# Editing a nanobody against RsfS

The target was the ribosomal silencing factor RsfS from Chloroflexota.

Target sequence: MNQSLRDAAQDARLAVDLASEAIASDILLLDISTSSDFADYFVIMSASSVRQINSLSESIDKGLRDSGLTRHHKEGIASSGWVLLDFGDLIIHIFGIEQREHYNLESAWSQATEVIRLQ

Starting nanobody, numbered sequentially along the chain: QVQLVESGGGPVEAGGSLRLSCAASGRTRRISQMAWFRQAPGKEREFLSVLNFITKTTSIADSVKGRFTMSRDPAKITVYLQMNGLKPEDTAVYYCAARNGLGLYFAEDEDQYDDWGQGTQVTVSS

Backbone model:
Amino acid sequence: MNQSLRDAAQDARLAVDLASEAIASDILLLDISTSSDFADYFVIMSASSVRQINSLSESIDKGLRDSGLTRHHKEGIASSGWVLLDFGDLIIHIFGIEQREHYNLESAWSQATEVIRLQ
Amino acid sequence: QVQLVESGGGPVEAGGSLRLSCAASGRTRRISQMAWFRQAPGKEREFLSVLNFITKTTSIADSVKGRFTMSRDPAKITVYLQMNGLKPEDTAVYYCAARNGLGLYFAEDEDQYDDWGQGTQVTVSS
Repeated sequence: MNQSLRDAAQDARLAVDLASEAIASDILLLDISTSSDFADYFVIMSASSVRQINSLSESIDKGLRDSGLTRHHKEGIASSGWVLLDFGDLIIHIFGIEQREHYNLESAWSQATEVIRLQ
Repeated sequence: QVQLVESGGGPVEAGGSLRLSCAASGRTRRISQMAWFRQAPGKEREFLSVLNFITKTTSIADSVKGRFTMSRDPAKITVYLQMNGLKPEDTAVYYCAARNGLGLYFAEDEDQYDDWGQGTQVTVSS
């Protein structure tokens, strides 16, 4: 029942809210569903430290889990500056400031629809 | 669960060119990286190139840099390996591989790949 009735867009907006509450910066929600087979949404955010990357990862994971969405997989290590949380149709990207600029997923996905942008 | 079908191999004279294709079908939703490897007789499988679908970037092995180029059909899960300036030492079975699940960086080790094609033979004559 639950998973078949979930709206991935609502899950993505919850992730944005959780990131904002945890003081992530430069939060971006992209709808990639028309240009990707592997997911529907990216939520991309910046963190100022390795400690904040870990804290964001934990807060978002817990907040989504409390709403009934369990994580499929987690990739990366906070000390590398890029952690990916895979919730299936929703992918969370937590970057250090330098790594956000280096990988520049926004440019790579410039044809995707920008749904939300928060500073 | 994912089927990979390579095509485009065959005999070619030294200095010639070939373009290999690999089409993915089945449960392809989770593919974020696809790669080319090759295995010459009596040798270990060698990484050649990988495309990361998340970053939309490629990596290519030094041994073939400048001669081989990897690309993707923008509309489907099909990748290509363009091979120019072929040499007899390029004779090998060429394999396409796909990585199950999302990875952040280029996966260049064969152990990181879950689905493999049957391979296509490239034979370069002098």

Every structure and binding change reported here was a computed prediction, not a measurement.

## 1. R30N and F53W

Together, R30N and F53W likely disfavored complex formation relative to the starting design, which remained the reference. In CDR1, R30 had formed a salt bridge with target D86, whereas the neutral asparagine only grazed target F38. In CDR2, F53 had brushed target F38 and W109, and the larger tryptophan settled against F38. That added aromatic contact did not yield a better design, and the decline could not be assigned to either edit.

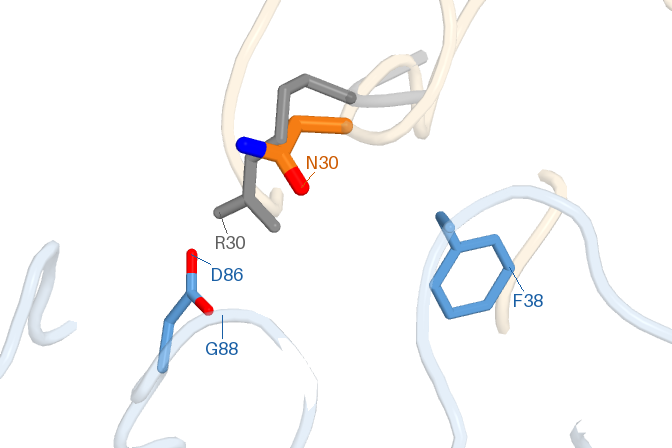
R30N near target F38, D86 and G88, with the old side chain in gray, the new one in orange and target residues in blue. Here and below, any dashes link polar atoms that lie close in one sampled model; the text counts only contacts that most of the models share.

## 2. Y105S, Q112E and Y113F

Put simply, the binder with Y105S, Q112E and Y113F was predicted to stick to the target about as well as before. Serine lost the hydrogen bond that Y105, in CDR3, had made to target S80. Binder positions 112 and 113 had no lasting contact before or after. The bond to S80 therefore seemed dispensable. The reference was unchanged.

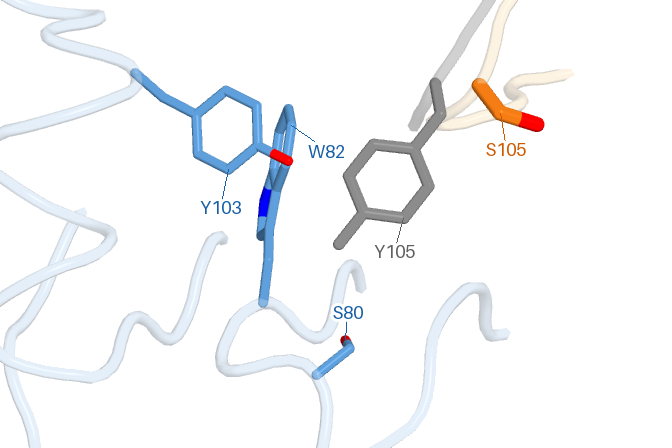
Y105S beside target S80, W82 and Y103.

## 3. R30G, K56R and G103T

Placed in the reference, R30G, K56R and G103T seemed favorable to predicted binding, and all were carried forward. In CDR2, R56 kept the lysine's contact with target W109 and its hydrogen bond to the A108 backbone. It also reached the backbone of target S35, plausibly because arginine's broad tip can donate bonds in several directions. In CDR3, T103 rested against target E75 and hydrogen-bonded to it, where glycine had hardly made contact.

G30 gave up the salt bridge to target D86, so that pairing was evidently not essential. Nearby, I54 gained target F42, L104 gained target F95, and the L102 backbone bonded to target H73. I54 and T55 left target W82, and L104 left E75. No single edit could take the credit.

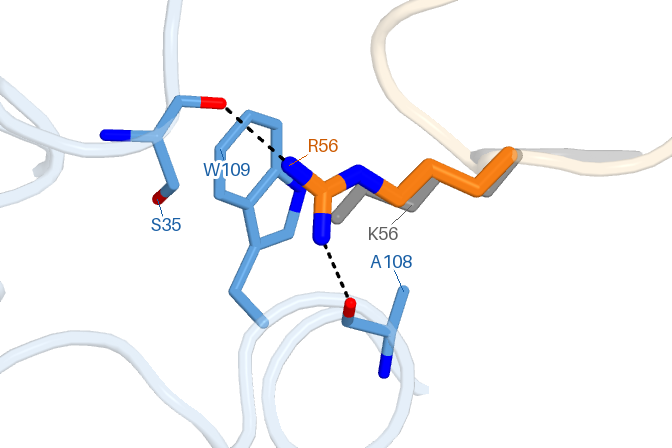
K56R with target S35, A108 and W109.

## 4. R29Q and I54S

In terms of predicted binding, R29Q and I54S made the binder far inferior to the reference. No reliable bound arrangement emerged, so only the old contacts could be interpreted. R29 had lain against target F38 and formed salt bridges with D40 and D89. I54 had nestled among target F38, F42 and L105, with its backbone bonded to W109. Glutamine removed the charge and serine most of the nonpolar surface, and either loss could have been responsible.

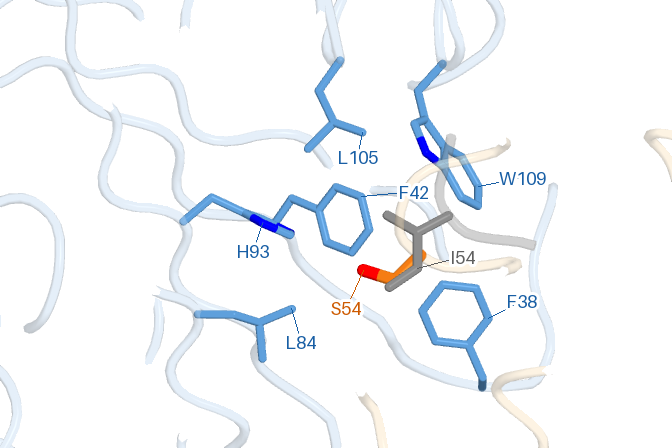
I54S among target residues including F38, F42, L105 and W109.

## 5. R29S, I54Y and G101Y

For the variant with R29S, I54Y and G101Y, the interface was predicted to bind far worse. Again the binder could not be placed with confidence. Serine could not replace the salt bridges of R29, and tyrosine may have been too long or polar for the hydrophobic patch around I54. G101Y also added a large ring where glycine had only skimmed target H73. These possible causes could not be separated, and the reference stood.

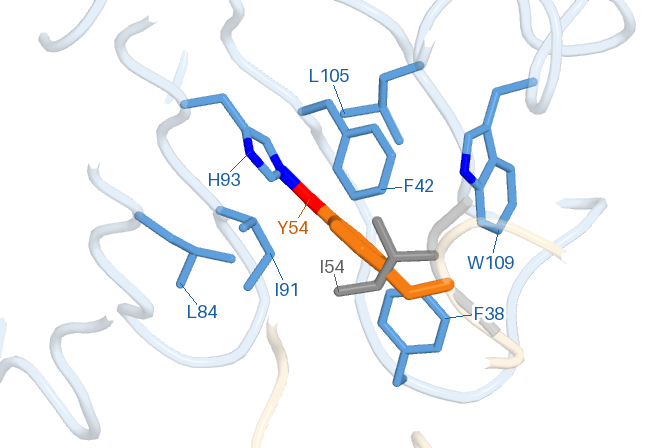
I54Y with surrounding target residues, including F38, F42, I91 and H93.

## 6. L102H and Y105L

Taken as a pair, L102H and Y105L appeared to favor binding in the prediction, and this variant became the reference. H102 preserved the leucine's contacts with target F38, L84 and I91, along with the backbone hydrogen bond to H73. Binder L105 stayed against target W82, as the tyrosine had, but dropped the bond to S80.

Elsewhere, R29 gained a bond to the backbone of target D37, L104 reached target L84, and T103 lost its bond to target E75. The edited residues gained no new partners, so their own contacts did not explain the improvement.

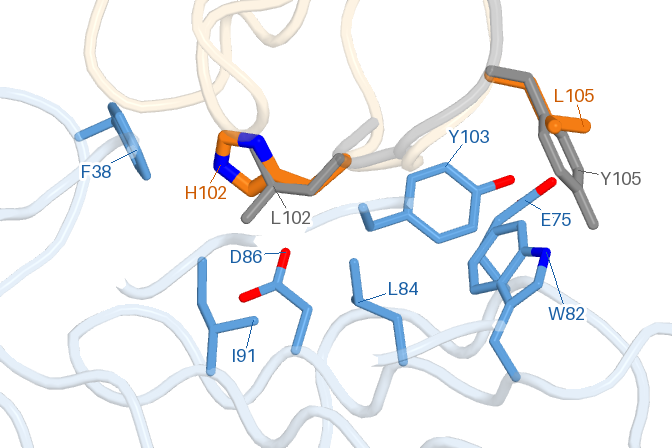
L102H and Y105L against target residues including F38, W82, L84 and I91.

## 7. T55W, H102W and L104M

T55W, H102W and L104M likely disfavored complex formation to a large degree, and none was kept. The prediction gave no dependable complex. In the reference, T55 had lightly touched target Y103, L105 and A108, H102 had lain on target F38, L84 and I91, and L104 had fitted among target W82, F95 and Y103. The bulky tryptophans may have crowded the interface, or flexible methionine may have filled the aromatic site less well than branched leucine.

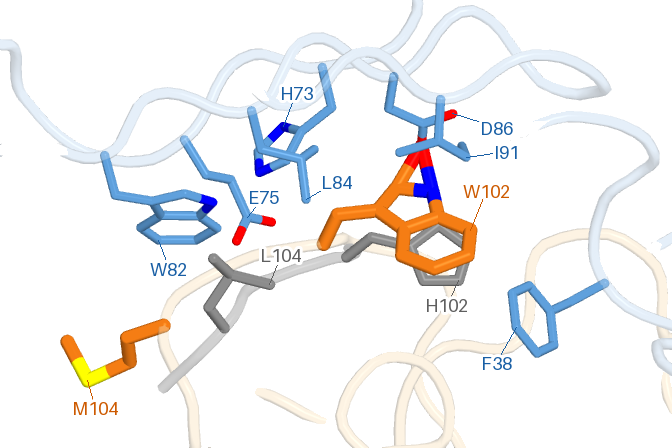
H102W and L104M near target residues including F38, H73, W82 and L84.

## 8. R56T and G101T

In short, R56T and G101T were expected to make the binder stick less tightly, so the reference was retained. T56 still lay against target A108 and W109, but the short side chain lost the hydrogen bonds to the S35 and A108 backbones. T101 gained bonds to target H73 and D86 and contact with L84.

Meanwhile, H102 lost target F38 and its bond to H73, and framework R72 lost a salt bridge to target D37. The new polar contacts apparently did not make up for those surrendered.

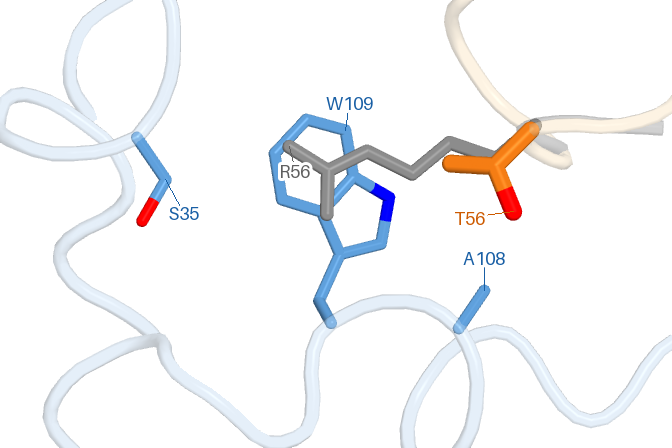
R56T alongside target S35, A108 and W109.

## 9. F53Y and L104G

Introduced into the reference, F53Y and L104G seemed strongly unfavorable to modelled binding and were discarded. Without a side chain, G104 only grazed target W82 and no longer met F95 or Y103. Y53 lost the phenylalanine's contact with target F38 and merely brushed W109.

I54 and T55 shifted onto target W82, H102 traded target F38 and H73 for E75, and the R72 salt bridge disappeared. Emptying the aromatic site was a plausible cause, although F53Y could have contributed.

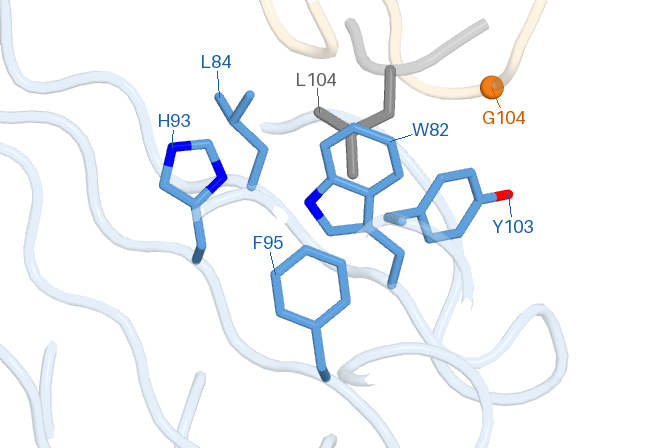
L104G with target W82, L84, H93, F95 and Y103.

## 10. T103L and L105W

As for binding the target, T103L and L105W were predicted to leave the binder far inferior to the reference. L103 remained against target E75 and bonded to it through its own backbone. W105 met target Y103 instead of W82, which binder T55 now contacted. H102 again lost target F38 and H73, and R72 lost target D37. The larger side chains may have displaced CDR3 enough to disturb other parts of the interface.

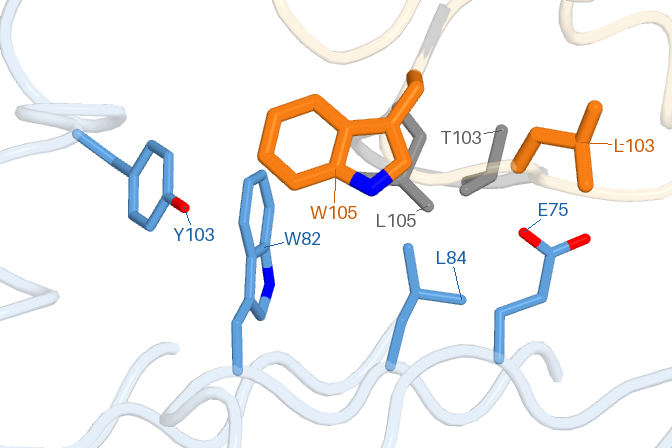
T103L and L105W beside target E75, W82, L84 and Y103.

## 11. G101I and H102P

For the G101I and H102P variant, the interface was computed to bind better, and both edits entered the reference. I101 lay against target H73 and E75, where glycine had offered almost nothing. P102 kept contact with target L84 and I91 and added D86, while giving up F38 and the backbone bond to H73. R29 also lost its bond to target D37, and I54 left target L105.

Replacing glycine and introducing proline both restrict backbone motion. A stiffer loop with more nonpolar surface may thus have outweighed the lost bonds, though neither edit was tested alone.

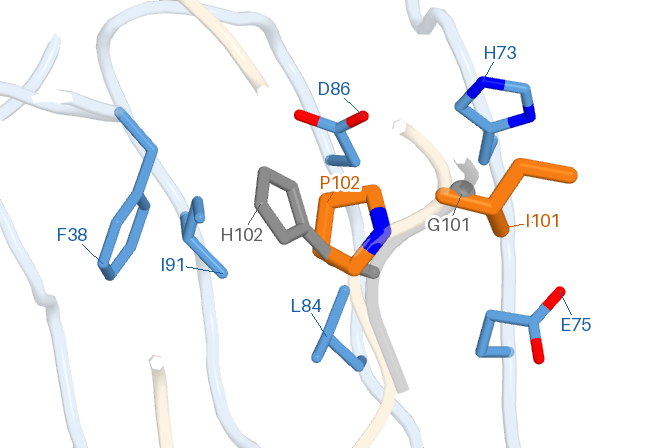
G101I and H102P with target residues including H73, E75, L84, D86 and I91.

## 12. I31Y, T55W and L104A

Taken together, I31Y, T55W and L104A appeared to disfavor predicted binding severely and were dropped. No trustworthy placement of the binder was found. I31 had only skimmed target F38, and T55 had been similarly peripheral, but light contact did not necessarily mean there was room for large rings. Alanine also removed most of the side chain that L104 had presented to target W82, F95 and Y103. Crowding, a cavity or both could have caused the decline.

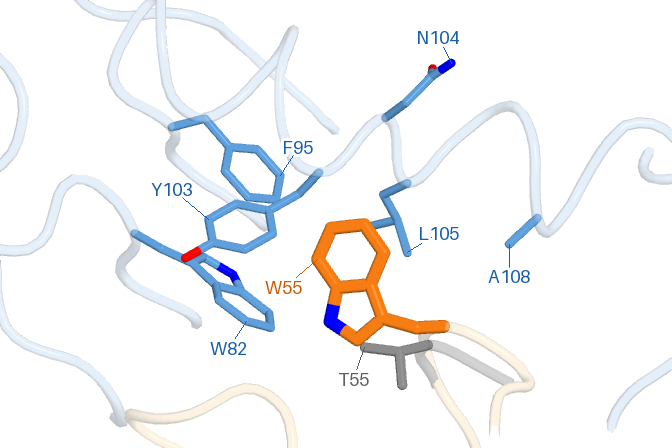
T55W near target residues including W82, Y103, L105 and A108.

## 13. I101F and L104K

I101F and L104K likely made complex formation far less favorable, leaving the reference in place. F101 retained the isoleucine's contacts with target H73 and E75, whereas K104 made no persistent contact at all. This pointed to the lysine, whose charge would be costly to bury among aromatic rings, although the edit was not isolated.

The disturbance also spread. F53 lost target F38, P102 lost target D86, and I54 exchanged target F42 for W82 and L105, while the binder's own L105 reached target Y103.

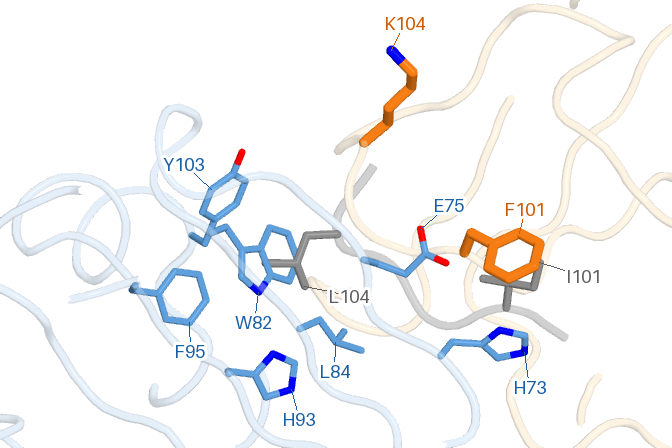
I101F and L104K among target residues including H73, E75, W82, F95 and Y103.

## 14. I54F, P102R and T103Y

Put plainly, I54F, P102R and T103Y were predicted to make the binder stick far less tightly, and none was adopted. F54 kept the isoleucine's partners and added target L84 and H93. Binder Y103 spread over target E75, G76 and W82, with hydrogen bonds to E75 and S80.

R102, however, left target L84, D86 and I91 for E75, and I101 moved from target H73 to D86. Losing proline's shape and hydrophobic fit may have outweighed the additions, or the new rings may have strained the interface.

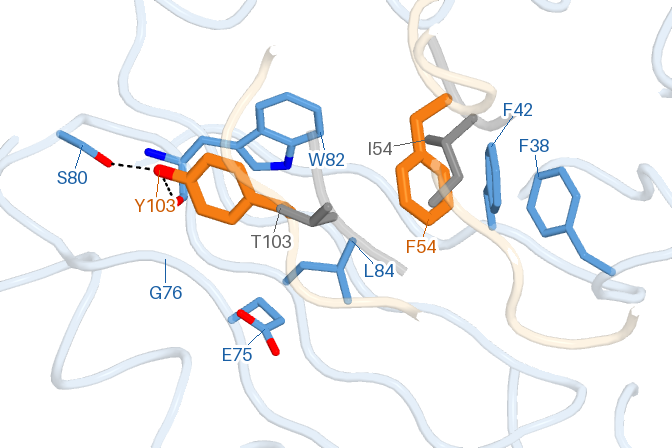
I54F and T103Y with target residues including F38, F42, E75, S80 and W82.

## 15. I31V and L104Y

Set into the reference, I31V and L104Y seemed unfavorable to computed binding and were not retained. V31, like isoleucine, only brushed target F38. Y104 left target F95 and Y103 to lie along E75, G76, W82 and L84, bonding to the W82 backbone.

G30 gained a backbone bond to target F38 and T55 met target W82, but I54 lost target F42, R72 lost target D37, and I101 lost target E75. Tyrosine probably did not fit the site that leucine had occupied.

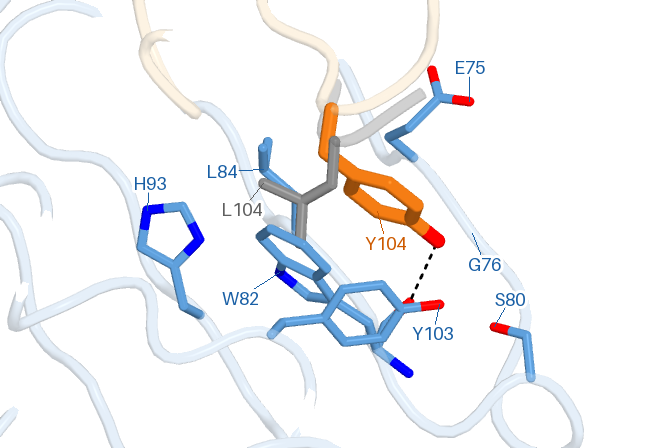
L104Y beside target residues including E75, G76, W82 and L84.

## The final design

Variant 11 was the best overall, with a confidently modelled interface and far better predicted binding than the start. It carried R30G, K56R, G101I, L102P (by way of histidine), G103T and Y105L.

Final sequence: QVQLVESGGGPVEAGGSLRLSCAASGRTRGISQMAWFRQAPGKEREFLSVLNFITRTTSIADSVKGRFTMSRDPAKITVYLQMNGLKPEDTAVYYCAARNIPTLLFAEDEDQYDDWGQGTQVTVSS

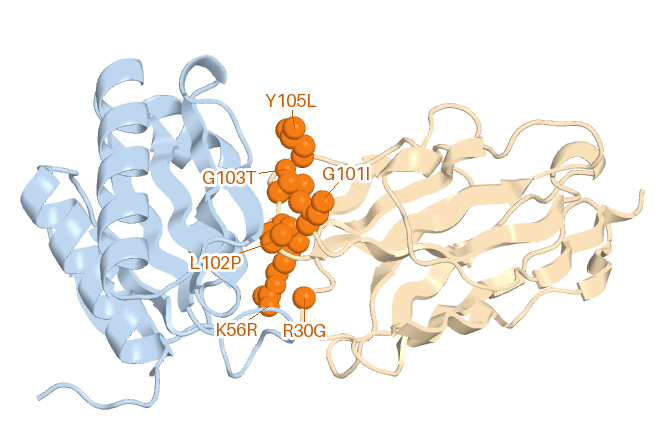
The whole final complex, with the target in pale blue, the binder in pale orange and side chains that differ from the start as orange spheres.

## What the predictions favored

In CDR3, the predictions favored compact, mostly nonpolar side chains. L104 occupied the aromatic site formed by target W82, F95 and Y103, with binder L105 also against W82. I101 and T103 covered target E75, and P102 sat on target L84, D86 and I91.

In CDR2, F53 and I54 supplied hydrophobic surface to target F38, with I54 also reaching F42. Arginines suited the neighboring polar groups: R29 paired with target D40 and D89, R72 with target D37, and R56 bonded to the target backbone at S35 and A108 while lying against W109. The starting salt bridge to target D86 and hydrogen bond to S80 were expendable.

Because edits always came in groups, the warnings remained inferences. Every variant that replaced binder L104, R29, I54 or F53 fared worse, as did every one that introduced tryptophan. The predictions favored keeping those residues, and avoiding charge or a cavity at position 104 and extra bulk around it, even where a larger side chain offered new contacts.